Client: The target is an RNA polymerase sigma factor from Pseudomonadota.

Target sequence: MGPSSSFDLDVETLYTRHHSWLKRWLHKRLGEAADADDLAQDTFVRILRARRPVNDLHRPLAYLATIANSLLVNRWRRLAVERAYAEVLAAQPEQYEISAEARHLLIETLTQLDELLHALSPRVREIFLLSQLDGLTYKQIAAQLSLSVDQVQRAMLKALDRCYASQFE

Starting minibinder: DDDDDDDDDDDDDRRRERYLLALLGIRRLISKIERLGGGNFSPKAIRKFFDNYFDDEDAEFAFLR

Consultant: All structures and binding outcomes here are computational estimates, and none has been measured.

Client: The first mutant is Arg47Met + Phe54Tyr. Binder Arg47 touches target Leu129 and Leu133 and forms a salt bridge with Asp134, while binder Phe54 lies against target Leu117, His118 and Arg125. Do these second-helix replacements weaken binding?

Consultant: No, predicted binding is stronger. Met47 gives up the salt bridge but adds target Leu130. Tyr54 keeps its neighbours and hydrogen-bonds to target Asp114 and the backbone of Asp114 and His118. Either the nonpolar packing or the new bonds may help. This mutant becomes the template, the design that further replacements build on.

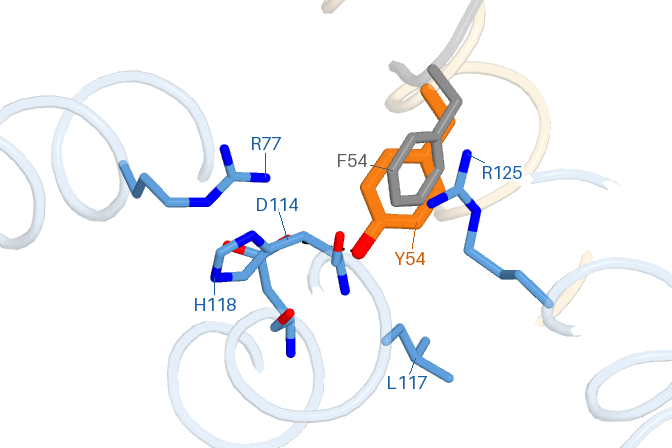
Phe54Tyr, with the old side chain gray, the new one orange, and target residues including Asp114, His118 and Arg125 blue. Dashes in these pictures mark polar contacts in a single prediction; the discussion ignores those that don't recur across predictions.

Client: In the binder's first helix, Tyr19 rests on target Leu157 and Leu160; in its second, Tyr53 meets target Ala80, Val81 and Asp114. Would you expect Tyr19Arg + Tyr53Leu to destabilise the complex?

Consultant: No, it is predicted to be stabilised. Both positions keep their contacts, Arg19 adds a salt bridge to target Asp161, and Leu53 adds target Ala84. Charge pairing and a better fit against small nonpolar residues are both plausible reasons. Both replacements join the template.

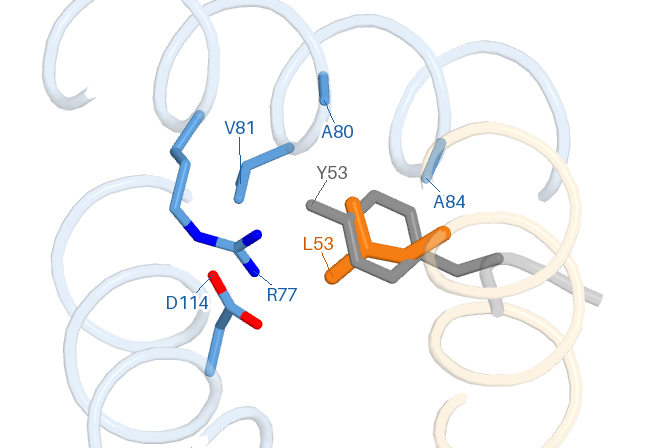
Tyr53Leu beside target Ala80, Val81, Ala84 and Asp114.

Client: Binder Arg27 hydrogen-bonds to target Gln132, and binder Ile33 sits among target Leu106, Thr109, Leu110 and Leu113. Could Arg27Gln + Ile33Val, in the first helix, boost binding?

Consultant: No, modelled binding stays level, so the template stands. Gln27 preserves the hydrogen bond, and the shorter Val33 loses only target Leu113, which binder Ile30 now reaches, perhaps compensating.

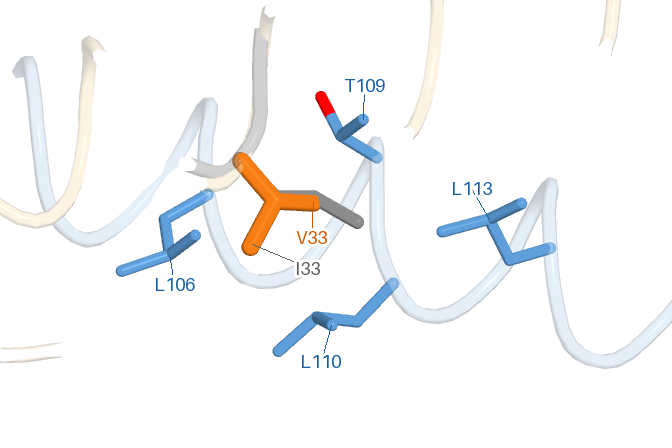
Ile33Val among target Leu106, Thr109, Leu110 and Leu113.

Client: Binder Met47 contacts target Leu129, Leu130 and Leu133, and binder Asn52 touches target Ala84. After Met47Arg + Asn52Lys, how well does it bind?

Consultant: About as well as the template, by prediction, so neither is kept. Arg47 forms salt bridges with target Glu126 and Asp134, and Lys52 with target Glu87. Exposed charge pairs may barely repay the cost of shedding water.

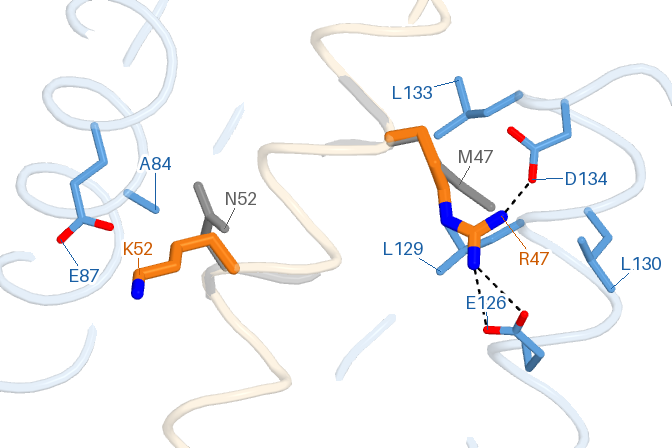
Met47Arg + Asn52Lys with target Glu87, Glu126, Leu130 and Asp134.

Client: Binder Arg19 pairs with target Asp161, while Gly37, in the same binder helix, only grazes target Ile98 and Leu106. What is the expected affinity change for Arg19Lys + Gly37Tyr?

Consultant: A large predicted decrease, and the mutant is dropped. Lys19 still touches target Leu157 and Leu160 but lacks the salt bridge. Tyr37 lies against target Tyr85, Tyr96 and Leu106, while binder Asn40 loses its hydrogen bonds to target Gln92 and Tyr96. The bulky ring may displace the binder's loop, though the lost charge pair could also be responsible.

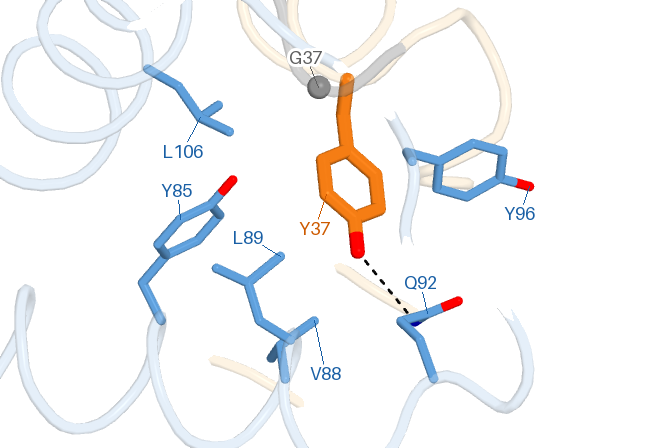
Gly37Tyr near target Tyr85, Gln92, Tyr96 and Leu106.

Client: Asn40, in the binder's loop, touches target Leu89 and hydrogen-bonds to target Gln92 and the Tyr96 backbone. Binder Ala45 hardly reaches target Val88 and Gln92. Does Asn40Gln + Ala45Asn make a weaker binder?

Consultant: No, computed binding is unchanged, as is the template. Gln40 retains both hydrogen bonds and Asn45 settles against target Val88. The longer amide at position 40 apparently does the same job.

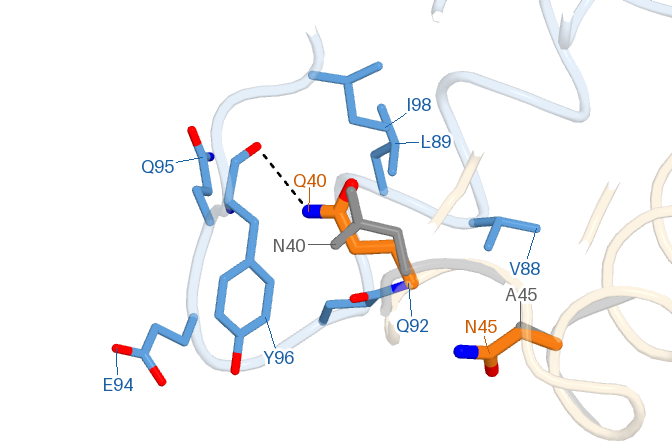
Asn40Gln + Ala45Asn with target Val88, Leu89, Gln92 and Tyr96.

Client: Binder Lys32 leans on target Thr109, and binder Phe49 on target Val81, Ala84, Tyr85 and Leu110. Would Lys32Ile + Phe49Leu destabilise the complex?

Consultant: No, predicted stability is about the same, and the template stays. Ile32 still meets target Thr109, and Leu49 trades target Val81 for Val88, suggesting that this nonpolar patch does not require a ring.

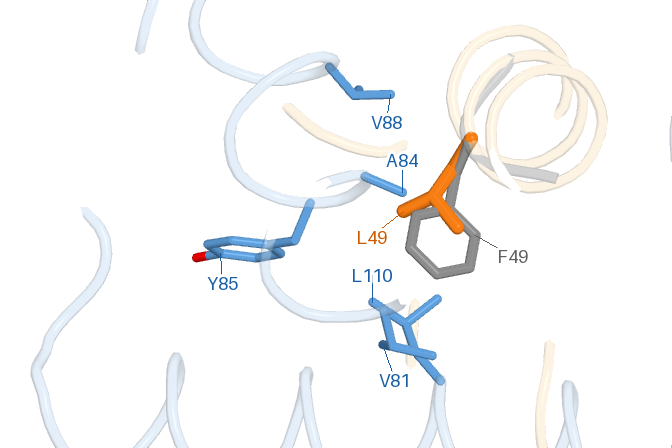
Phe49Leu against target Val81, Ala84, Tyr85, Val88 and Leu110.

Client: Binder Asn40 links to target Gln92 and Tyr96, and binder Asn52 touches target Ala84. Could combining Asn40Gln + Asn52Lys boost binding?

Consultant: No, it is expected to stay level, so neither is adopted. Gln40 again keeps the hydrogen bonds, and Lys52 again pairs with target Glu87, a bridge that seems to add little.

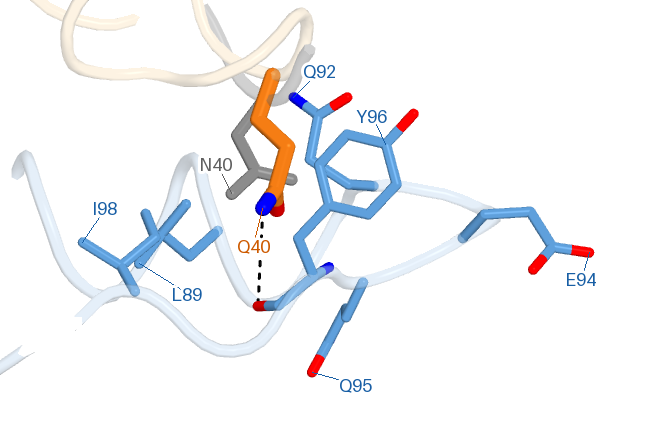
Asn40Gln beside target Leu89, Gln92 and Tyr96.

Client: Binder Arg27 hydrogen-bonds to target Gln132. Binder Tyr54 bonds to target Asp114 and touches His118 and Arg125. How well does Arg27Lys + Tyr54Phe bind?

Consultant: In the predictions, about as well as the template, which remains. Lys27 keeps its bond, while Phe54 loses its own and rests on target Leu117 and Arg125. The hydroxyl looks dispensable here, so the first mutant's gain cannot simply be assigned to it.

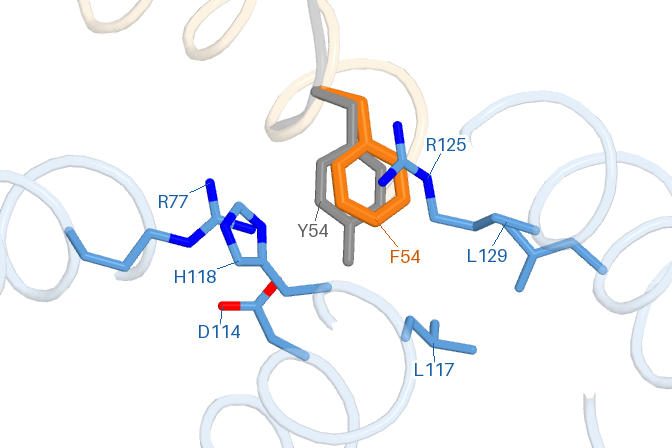
Tyr54Phe with target Asp114, Leu117, His118 and Arg125.

Client: The binder's loop residue Phe41 contacts target Tyr85, Val88, Leu106 and Leu110. Leu64, near the binder's end, touches target Trp76. What affinity change is expected for Phe41Leu + Leu64Gly?

Consultant: None to speak of is predicted, and the template holds. Leu41 keeps only target Tyr85 and Leu106, and Gly64 has no lasting contact. The contacts do not explain why these losses are tolerated.

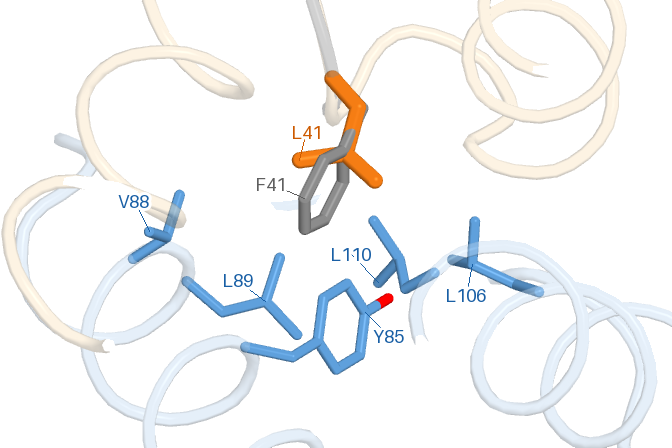
Phe41Leu among target Tyr85, Val88, Leu106 and Leu110.

Client: Binder Ala22 nestles against target Leu160, Cys163 and Tyr164, and binder Phe50 against target Leu113, Asp114, Leu117 and Leu129. Does Ala22Val + Phe50His weaken binding?

Consultant: Yes, predicted binding is weaker, so the mutant is set aside. His50 touches only target Arg125 and Leu129. Val22 keeps its neighbours, but binder Ile26 loses target Cys163. Polar histidine probably suits the leucine-rich patch poorly, although crowding by valine may contribute.

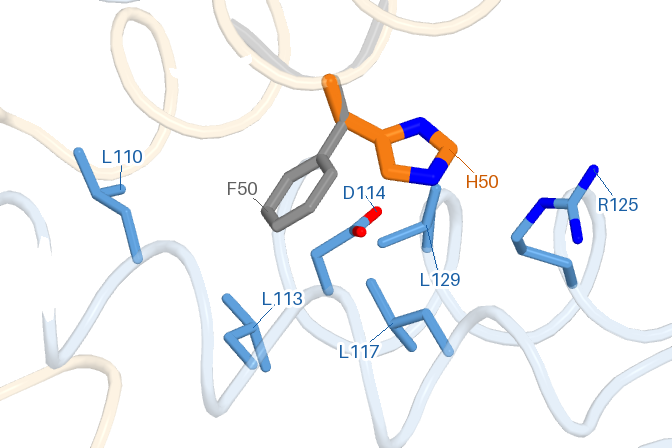
Phe50His with target Leu113, Leu117, Arg125 and Leu129.

Client: The binder's Lys48 and Asn52 touch target Val88 and Ala84, respectively. Would you expect Lys48Gln + Asn52Lys to destabilise the complex?

Consultant: No, modelled stability is similar, leaving the template in place. Gln48 only brushes target Val88 and Gln92, and Lys52 bridges to target Glu87 once more. Neither position appears decisive.

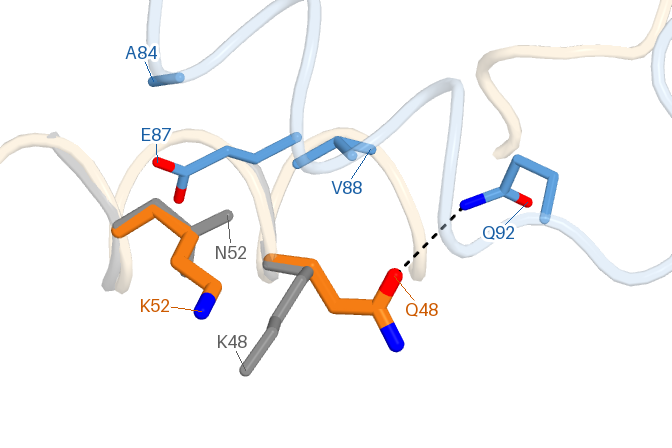
Lys48Gln + Asn52Lys near target Ala84, Glu87, Val88 and Gln92.

Client: Binder Leu29 lies on target Thr109, Gln112 and Leu113, and binder Glu57 forms a salt bridge with target Arg77. Could Leu29Asp + Glu57Asp boost binding?

Consultant: No, computed binding stays level, and neither carries forward. Asp57 keeps the bridge, and Asp29 still touches target Thr109 and Leu113. Perhaps position 29 is exposed enough to accept a charge.

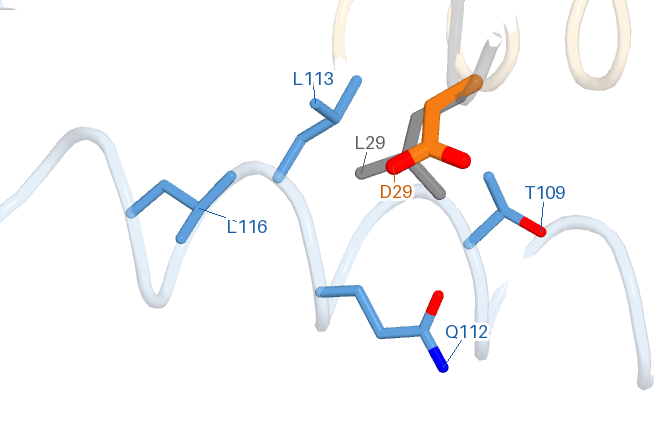
Leu29Asp beside target Thr109, Gln112, Leu113 and Leu116.

Client: Binder Arg18 rests on target Tyr164, and binder Glu57 pairs with target Arg77. After Arg18Lys + Glu57Pro, how well does it bind?

Consultant: It is predicted to bind about as well as before, so the template is retained. Lys18 stays on target Tyr164, while Pro57 makes no consistent contact, implying that the lost bridge matters little.

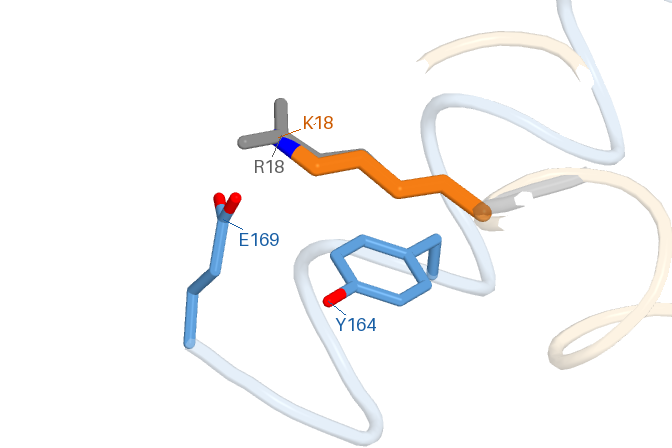
Arg18Lys with target Tyr164 and Glu169.

Client: Binder Phe49 covers target Val81, Ala84, Tyr85 and Leu110, and binder Leu53 meets target Ala80, Val81, Ala84 and Asp114. What is the expected affinity change for Phe49Met + Leu53Met?

Consultant: Essentially none is expected, and the template stands. Met53 keeps the same partners, and Met49 contacts target Ala84, Val88 and Leu110. Flexible nonpolar chains seem able to mould to this surface.

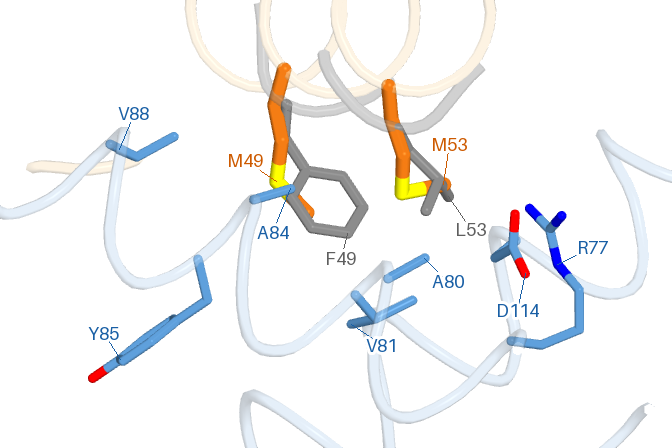
Phe49Met + Leu53Met against target Ala80, Val81, Ala84 and Val88.

Client: Binder Leu23 touches target Gln132 and Leu160, and binder Leu64 touches target Trp76. Does Leu23Ala + Leu64Val make a weaker binder?

Consultant: No, predicted binding is unchanged, and neither is kept. Ala23 scarcely reaches target Leu160, and Val64 has no stable partner. Both leucines may be peripheral, though a new salt bridge from binder Glu57 to target Arg125 could offset a loss.

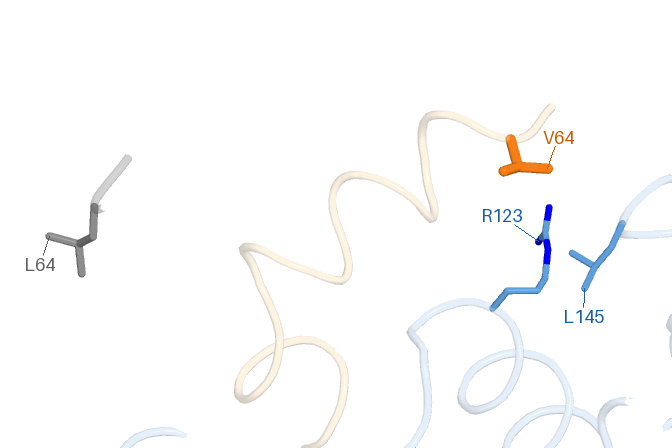
Leu64Val, with the old binder overlaid on the new pose, and target Arg123 and Leu145.

Client: Binder Phe41 sits among target Tyr85, Val88, Leu106 and Leu110, while binder Ala45 skims target Val88 and Gln92. Would Phe41Met + Ala45Leu destabilise the complex?

Consultant: No, computed stability stays about the same, and so the template remains. Met41 loses target Val88, but Leu45 now lies against it and Gln92, possibly making up the difference.

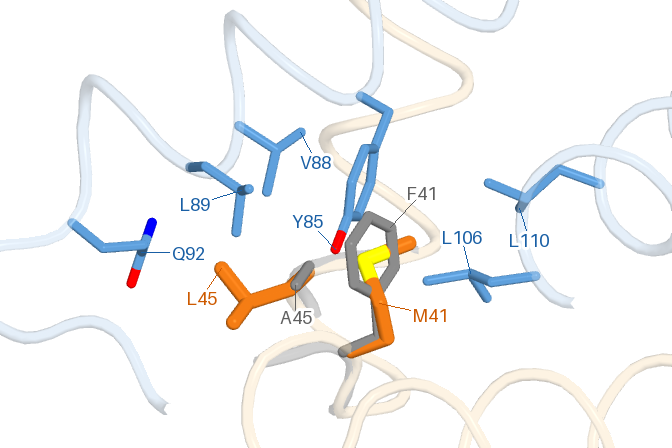
Phe41Met + Ala45Leu with target Tyr85, Val88, Gln92, Leu106 and Leu110.

Client: Which design is best overall?

Consultant: The second mutant, carrying Tyr19Arg + Arg47Met + Tyr53Leu + Phe54Tyr. It is predicted to bind far better than the starting design, with a confidently modelled interface.

Its sequence: DDDDDDDDDDDDDRRRERRLLALLGIRRLISKIERLGGGNFSPKAIMKFFDNLYDDEDAEFAFLR

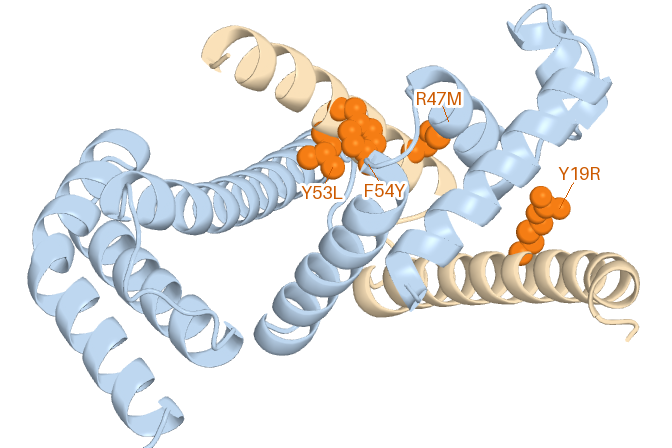
The whole final complex, with the target pale blue, the binder pale orange and side chains that differ from the start as orange spheres.

Client: What does this target want from a binder?

Consultant: The predictions favour broad nonpolar packing from both helices. In the first, binder Ala22 and Ile26 meet the area around target Cys163, while binder Ile33 and Leu36 cover that around target Leu106. In the second, binder Met47 and Phe50 lie on a cluster of target leucines, and binder positions 49 and 53 cover target Ala84 and its neighbours, where leucine or methionine serves. Position 54 takes tyrosine or phenylalanine, and loop position 41 accepts phenylalanine, leucine or methionine.

Among polar contacts, they favour arginine at binder position 19 facing target Asp161, a hydrogen-bond donor at 27 for target Gln132, and an amide at 40 beside target Tyr96. Extra salt bridges from binder positions 47 and 52 bring no evident predicted gain.

They disfavour a bulky residue at 37 combined with lysine at 19, and histidine at 50 combined with valine at 22. Because those replacements come in pairs, the cautious choice is to keep all of binder Arg19, Ala22, Gly37 and Phe50.